# Nanobody mutations against a Sphingomonas DsrE family protein

The starting design is a nanobody (VHH) of 124 residues, modelled against a DsrE family protein from Sphingomonas. All structures and binding outcomes here are computed, and none has been measured.

Target sequence: MPMRGLTIVVADVSSERFRTALSLASATAALGARARIFLQGESVSILREPIVGWEDDACANAGLPTLRAQYRDARDLGVRFILCQSGLHLTGAEPRDYDPATEFAGMVSVLTDLGDDRLLVV

Starting nanobody: QVQLQESGGGLVQAGESLRLSCAASGGTFSKYVMGWFRQAPGKEREFVASIRVSKGYTYAMDFVKGRFTISRDNSKNTLYLQMNSLKPEDTAVYYCAASKILVPSLRAEYYDYWGQGTQVTVSS

Backbone model:
Amino acid sequence: MPMRGLTIVVADVSSERFRTALSLASATAALGARARIFLQGESVSILREPIVGWEDDACANAGLPTLRAQYRDARDLGVRFILCQSGLHLTGAEPRDYDPATEFAGMVSVLTDLGDDRLLVV
Amino acid sequence: QVQLQESGGGLVQAGESLRLSCAASGGTFSKYVMGWFRQAPGKEREFVASIRVSKGYTYAMDFVKGRFTISRDNSKNTLYLQMNSLKPEDTAVYYCAASKILVPSLRAEYYDYWGQGTQVTVSS
Repeated sequence: MPMRGLTIVVADVSSERFRTALSLASATAALGARARIFLQGESVSILREPIVGWEDDACANAGLPTLRAQYRDARDLGVRFILCQSGLHLTGAEPRDYDPATEFAGMVSVLTDLGDDRLLVV
Repeated sequence: QVQLQESGGGLVQAGESLRLSCAASGGTFSKYVMGWFRQAPGKEREFVASIRVSKGYTYAMDFVKGRFTISRDNSKNTLYLQMNSLKPEDTAVYYCAASKILVPSLRAEYYDYWGQGTQVTVSS
């Protein structure tokens, strides 16, 4: 029986919550199931380059990854990142502000492809 | 609309310290990311440091780490930049700015509101 996938909706602009979403998604991917993170609304700003987190220095001093490093690790594990198109409009962002591998879609598209994934909002 | 007014600039000798202030009015101070930028003659405006006012989280560029400290006083709606061990290359007009975007906002285009700037001149 294949392990159920995980789809995480990020609703808030919070580096702490987003690092938790990255941890959950990375663990899911490391266990062999698909993991997707959908950034809704203003949360698209979290991945707008340059990717920097408020706790980056504290994390580095403790031997923990920066936000950018944690994001890249998740991406290397196969975690998909999908940004809400309306969120780009809301924040004045453009696709070129993001990693070229970034996907852009709406909530309907994400839910259409949900399958039997667990759905979590953080 | 928040309005921003910098103060505290001036002429100092290399190695000395200076504290810049930015008074914010006309908005809810705690909902912003506040930042300091600087612009030397003939150069582009450059990000220095930012703070998430409600949480007190700060981010600063490497070229100022250990020397400059951004802080705020929520009771006075005031942002500060403490500048220690000043060097001639720190000479610039310093601007405070505010953004509703709650990540460390390193690009000037992410800031919606700007002060008029205050001149800092560091002589050798």

Numbering runs sequentially along each chain and follows no antibody scheme.

The nanobody gathers around target W54, a loop tryptophan. Binder V33 in CDR1 and R52, Y57 and Y59 in CDR2 lie against it, with Y59 also reaching target V52. Framework K65 forms a salt bridge with target D57.

In CDR3, L102 touches target V13 and makes a backbone hydrogen bond to W54, while V103 meets target I46. Binder P104, L106 and R107 cover the target loop between P50 and W54. Binder Y110 rests against target R48 and hydrogen bonds to it and to the E49 backbone.

## 1. Positions 99 and 110

With S to D at position 99 and Y to R at position 110, both in CDR3, predicted affinity decreases sharply. Position 99 has no stable target contact in either form. R110 still lies against target R48, but gives up the tyrosine's hydrogen bonds and puts one positive charge beside another, a likely cost. The starting design remains the running best.

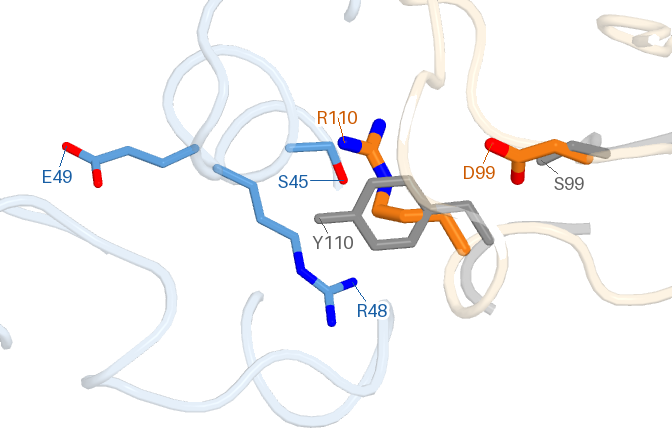
Y to R at position 110 and S to D at position 99 with target S45, R48 and E49, showing old side chains in gray, new ones in orange and target residues in blue. Only one of the repeated predictions is pictured each time, with dashes for its possible hydrogen bonds; some don't hold up in repeat predictions, and the text doesn't count them.

## 2. Positions 57 and 107

Y to R at position 57 in CDR2, paired with R to Y at position 107 in CDR3, underperforms the running best in silico. R57 stays against target W54 and adds a salt bridge with E55. Y107 trades contact with target P50 for a hydrogen bond to the E49 backbone. These polar gains may not repay the lost aromatic surface at W54 and packing at P50.

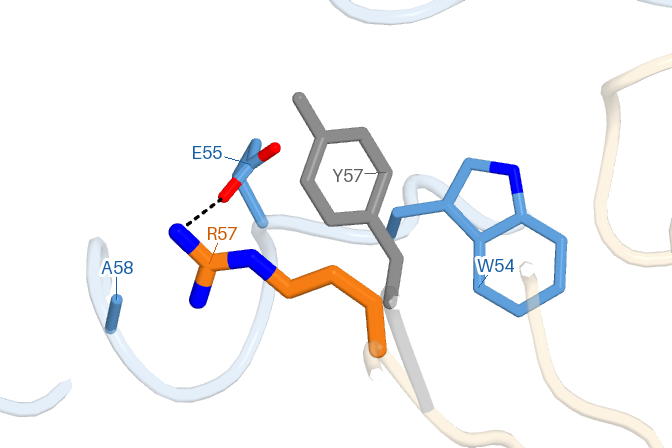
Y to R at position 57, with target W54, E55 and A58.

## 3. Positions 102 and 104

Changing L to V at position 102 and P to K at position 104 is predicted to weaken binding greatly. The mutant cannot be placed on the target with confidence, so its contacts are unknown. Binder L102 and P104 both meet target W54 in the running best, and a flexible, charged lysine is plausibly a poor substitute for a compact proline there.

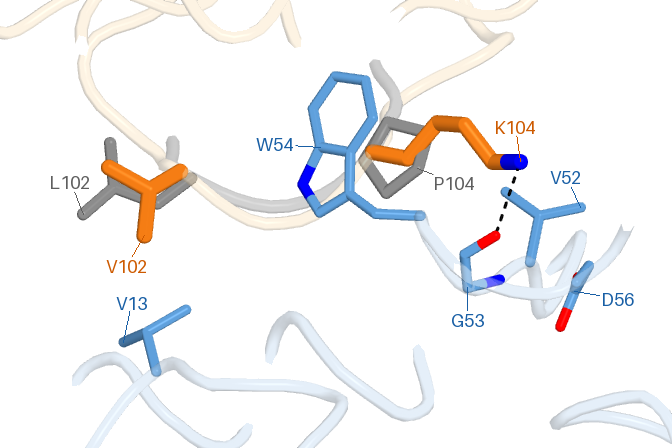
P to K at position 104 and L to V at position 102, with target V13, V52, G53 and W54.

## 4. Positions 51 and 59

Predicted affinity decreases with I to Y at position 51 and Y to M at position 59, both in CDR2. Position 51 only grazes target W54 either way, and M59 touches target V52 and W54 as the tyrosine does. The contacts do not explain the decline, though a flat ring may fit this surface better than methionine.

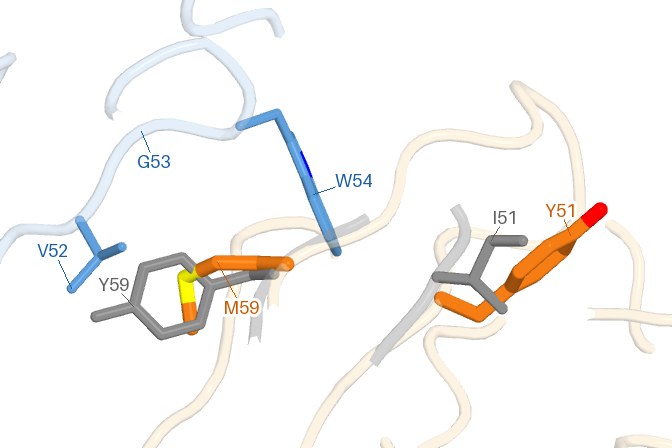
Y to M at position 59 and I to Y at position 51, with target V52, G53 and W54.

## 5. Positions 52 and 102

The mutant with R to L at position 52 and L to P at position 102 outperforms the running best in silico. L52 keeps the contact with target W54, and P102 keeps both the V13 contact and the backbone hydrogen bond to W54. Binder E109 now approaches target D97, a like charge. Leucine may offer the tryptophan a better nonpolar neighbor, and proline may stiffen CDR3, but their effects cannot be separated. Both carry forward as the running best.

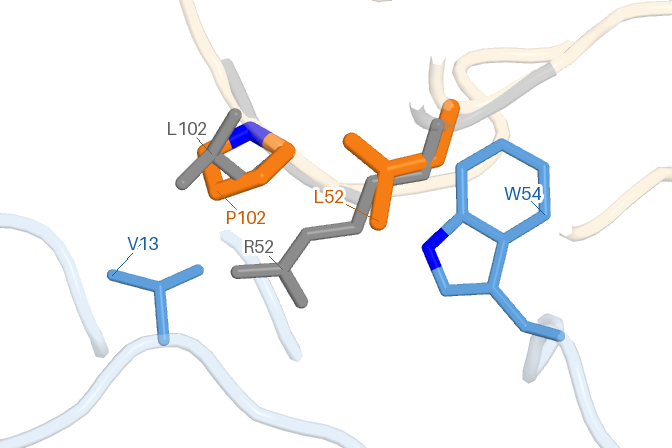
L to P at position 102 and R to L at position 52, with target V13 and W54.

## 6. Positions 59 and 109

Y to S at position 59, together with E to F at position 109 in CDR3, is predicted to weaken binding. The small serine still touches target W54 but no longer reaches V52. F109 removes the like-charge pairing, yet only brushes target G92 and D97. Any relief from repulsion seems too small to offset the missing tyrosine ring.

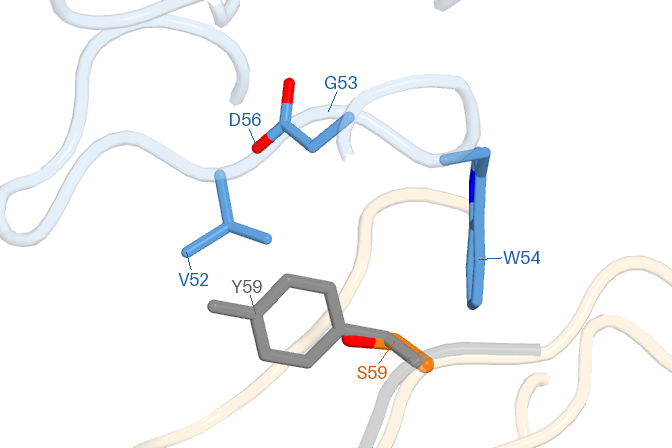
Y to S at position 59, with target V52, G53, W54 and D56.

## 7. Positions 50 and 104

Combining S to L at position 50 in CDR2 with P to G at position 104 brings a large decrease in predicted affinity. No reliable binding arrangement emerges. Glycine lacks the ring that covers target V52 through W54 and may loosen CDR3. Leucine could also crowd the spot where binder S50 skims target W54.

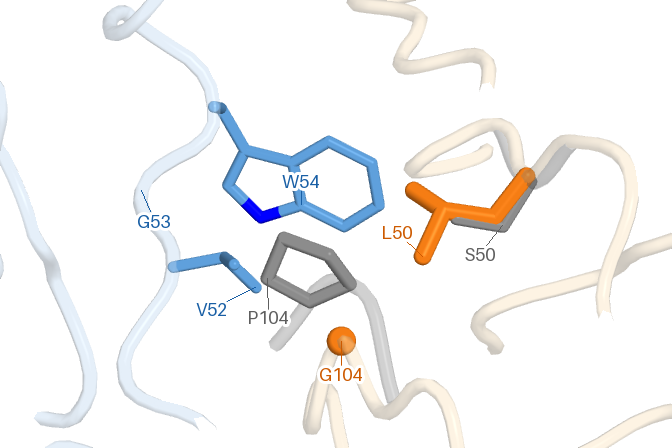
P to G at position 104 and S to L at position 50, with the mutant laid onto the earlier design's pose beside target V52, G53 and W54.

## 8. Positions 51 and 104

With I to F at position 51 and P to Y at position 104, the nanobody underperforms badly in silico. Its placement is again too uncertain to assign contacts. Binder I51 has little contact with target W54 to lose, so suspicion falls on the proline, although a bulkier residue at 51 could disturb CDR2.

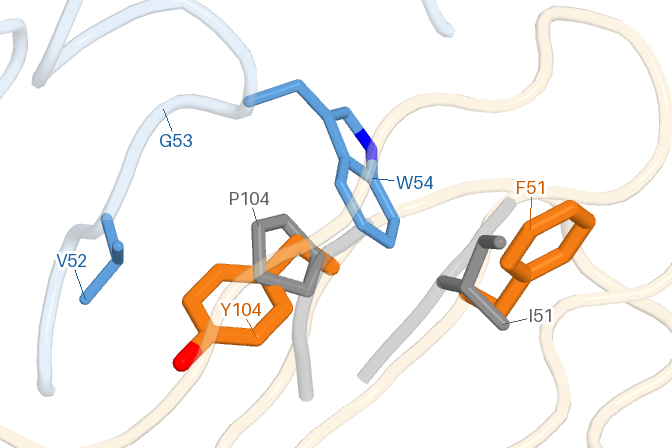
P to Y at position 104 and I to F at position 51, with target V52, G53 and W54.

## 9. Positions 59 and 102

Y to R at position 59 and P to R at position 102 together decrease predicted affinity. R59 keeps target V52 and W54 and adds a salt bridge with D57, while binder E109 no longer sits near target D97. However, R102 retains only the backbone hydrogen bond, losing target V13, and binder L106 loses target P50. Nonpolar packing appears to count for more than the improved charge pairing.

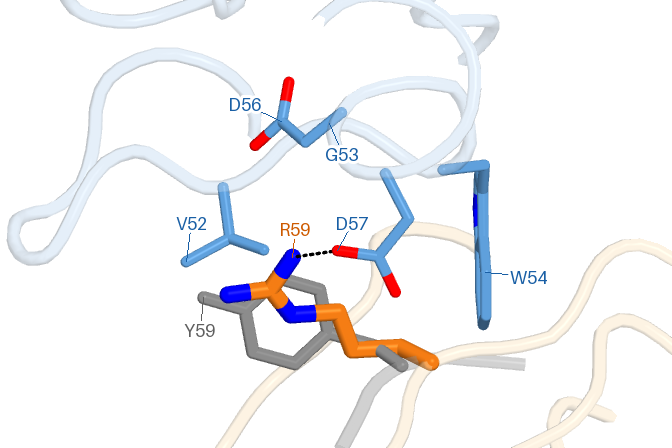
Y to R at position 59, with target V52, W54, D56 and D57.

## 10. Positions 102 and 103

The pairing of P to S at position 102 with V to I at position 103 is predicted to weaken binding. S102 keeps its backbone bond to target W54 but loses V13, which I103 picks up along with S45 and the existing I46. Binder R107 shifts from target P50 to the like-charged R48 and replaces Y110 in bonding to the E49 backbone. That rearrangement may cancel any benefit of the larger isoleucine.

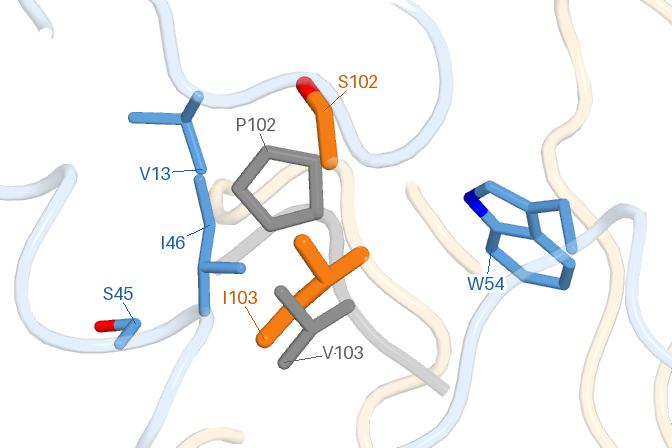
V to I at position 103 and P to S at position 102, with target V13, S45, I46 and W54.

## 11. Positions 99 and 100

Predicted affinity increases with S to T at position 99 and K to R at position 100. Neither CDR3 position holds a stable target contact before or after. Elsewhere, binder R107 gains a hydrogen bond to the target E49 backbone, and binder E109 is no longer close to target D97. The benefit is probably indirect, through the shape of the loop. Both mutations join the running best.

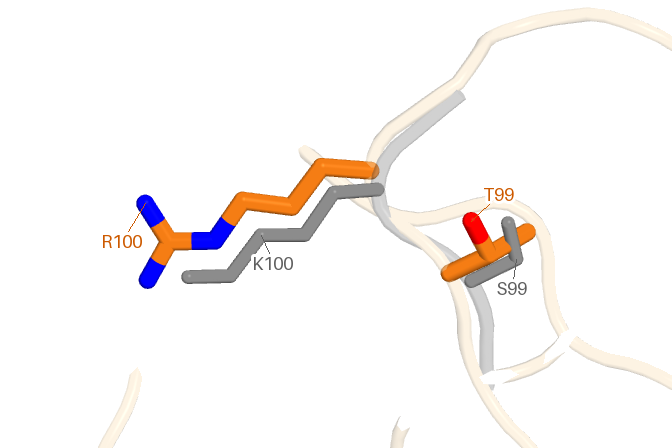
K to R at position 100 and S to T at position 99, with no target residue near enough to draw.

## 12. Positions 103 and 110

A mutant carrying V to Y at position 103 and Y to M at position 110 underperforms by a wide margin in silico. Where valine touches target S45 and I46, Y103 contacts I46 and V52 and hydrogen bonds to their backbones. M110 loses the E49 backbone bond and only grazes target S45 and R48.

Binder E109 gains a salt bridge with target R48, but binder R107 leaves P50 for that same positive residue, and binder I101 loses target E42. The new bonds apparently cannot compensate for this reshuffling of CDR3.

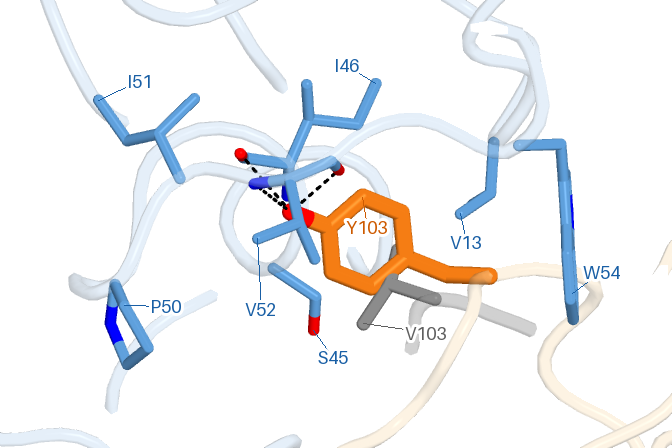
V to Y at position 103, with target S45, I46, P50 and V52.

## 13. Positions 102 and 110

P to L at position 102, restoring the starting residue, and Y to W at position 110 are together predicted to weaken binding. L102 makes the same contacts as the proline. W110 lies against target R48 but loses the hydrogen bond to the E49 backbone, and binder I101 loses target E42. An aromatic ring without tyrosine's hydroxyl may be insufficient here, though the reversion could also contribute.

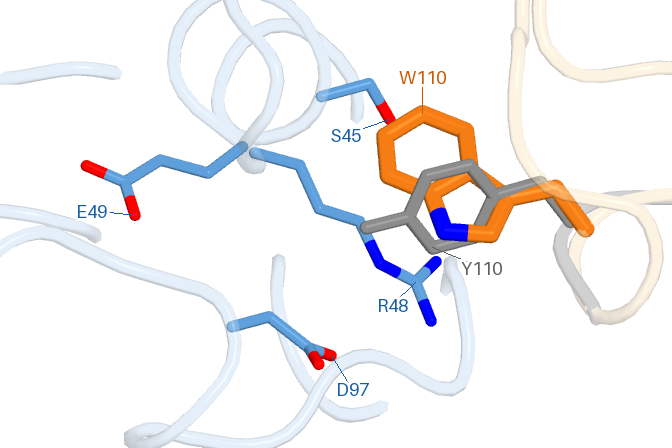
Y to W at position 110, with target S45, R48, E49 and D97.

## 14. Positions 52 and 57

Predicted affinity decreases steeply with L to V at position 52 and Y to L at position 57. Both binder residues still touch target W54, so the contacts alone leave the result unexplained. Each is smaller than its predecessor, and together they may enclose the tryptophan less snugly.

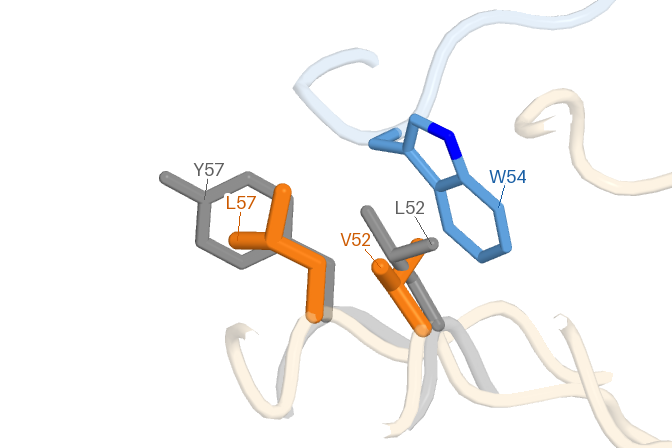
Y to L at position 57 and L to V at position 52, with target W54.

## 15. Positions 102 and 106

P to K at position 102 plus L to F at position 106 is predicted to weaken binding severely. Like arginine and serine at this position, K102 keeps the backbone bond to target W54 but loses V13. F106 touches target P50 but misses V52, which the leucine reaches. Binder Y110 gains a hydrogen bond to target R48, seemingly too little to replace the nonpolar contacts.

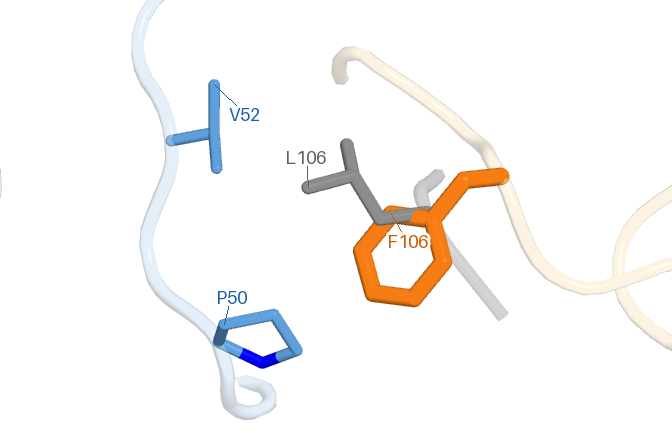
L to F at position 106, with target P50 and V52.

## 16. Positions 52 and 104

L to Y at position 52 alongside P to I at position 104 greatly underperforms the running best in silico. Y52 stays against target W54. I104 keeps target V52 and W54 and also touches G53, while binder Y110 gains target D97. Nothing in these contacts accounts for the drop. Proline's backbone restraint may matter, or tyrosine may be too bulky at 52.

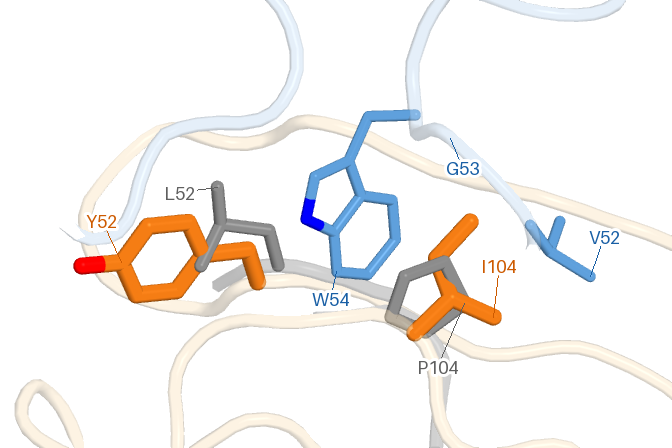
P to I at position 104 and L to Y at position 52, with target V52, G53 and W54.

## 17. Positions 105 and 109

S to N at position 105 and E to R at position 109, both in CDR3, are predicted to strengthen binding. Where serine only brushes target R48, the longer N105 hydrogen bonds to it. E109 has no stable contact, whereas R109 forms a salt bridge with target D97, albeit near the positive R96. Either new interaction may supply the gain, and both mutations enter the running best.

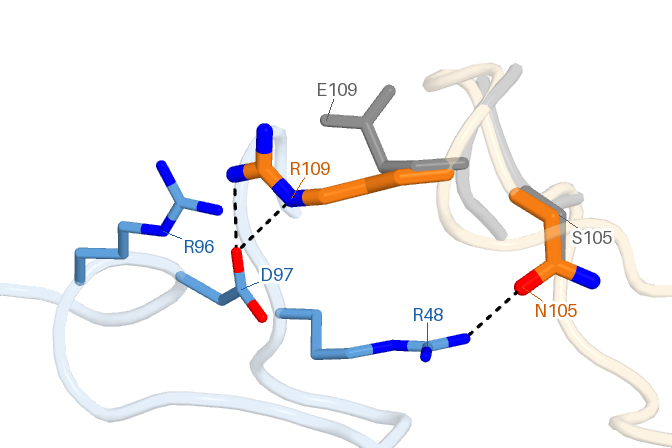
E to R at position 109 and S to N at position 105, with target R48, R96 and D97.

## 18. Positions 101 and 104

With I to K at position 101 and P to F at position 104, predicted affinity decreases dramatically. Binder I101 lightly touches target V13, E42, S45, R48 and T91, while K101 skims only E42. F104 keeps target V52 and W54 but loses G53.

The whole nanobody shifts. Binder K55 gains a salt bridge with target E16, binder Y57 reaches target E55, and binder V103 reaches target V13. Meanwhile binder Y59, K65 and N105 lose target W54, D57 and R48, respectively, which suggests a poorer overall fit.

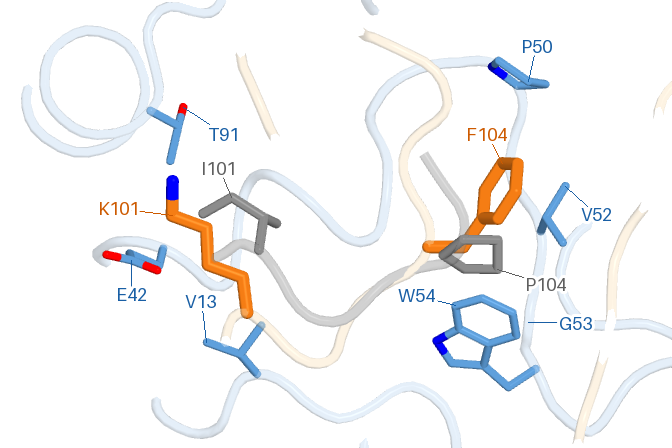
P to F at position 104 and I to K at position 101, with target V13, E42, V52, G53, W54 and T91.

## The final design

Mutant 17 is the best overall. It far outperforms the starting design in silico, and its interface is predicted with confidence. It carries binder L52 and P102 from mutant 5, T99 and R100 from mutant 11, and its own N105 and R109.

Final nanobody: QVQLQESGGGLVQAGESLRLSCAASGGTFSKYVMGWFRQAPGKEREFVASILVSKGYTYAMDFVKGRFTISRDNSKNTLYLQMNSLKPEDTAVYYCAATRIPVPNLRARYYDYWGQGTQVTVSS

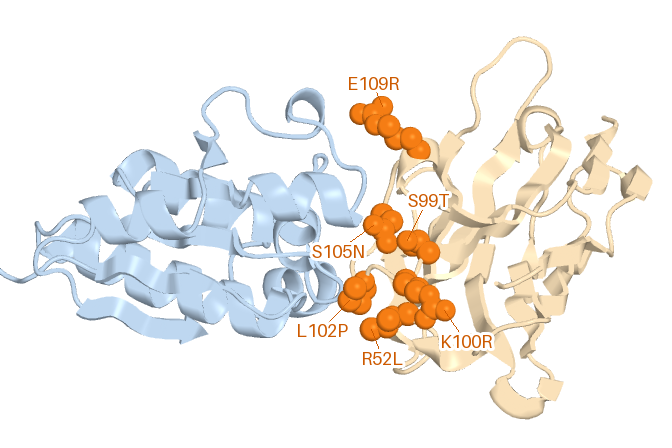
The final complex, with the target in pale blue, the binder in pale orange and side chains that differ from the start as orange spheres.

## What the predictions favor

Because the mutations come in pairs, preferences at single positions are inferences.

The predictions favor a close, largely nonpolar enclosure of target W54, built from binder V33, L52, Y57 and Y59, with framework K65 pairing with target D57. In CDR3, they favor proline at 102 against target V13, valine at 103 against I46, and leucine at 106 across P50 and V52. Binder P104 looks especially important, since every mutant replacing it is predicted to bind far more weakly.

At the polar edge, the favored arrangement has binder N105 hydrogen bonding to target R48 and binder R109 pairing with target D97. Binder R107 and Y110 both bond to the target E49 backbone, with the tyrosine also lying against R48. Binder T99 and R100 seem to help indirectly.

The predictions disfavor polar or charged residues at 102, replacing the tyrosines at 57, 59 or 110, and bringing positive charge against target R48. New salt bridges and hydrogen bonds appear to pay off only when the existing packing survives.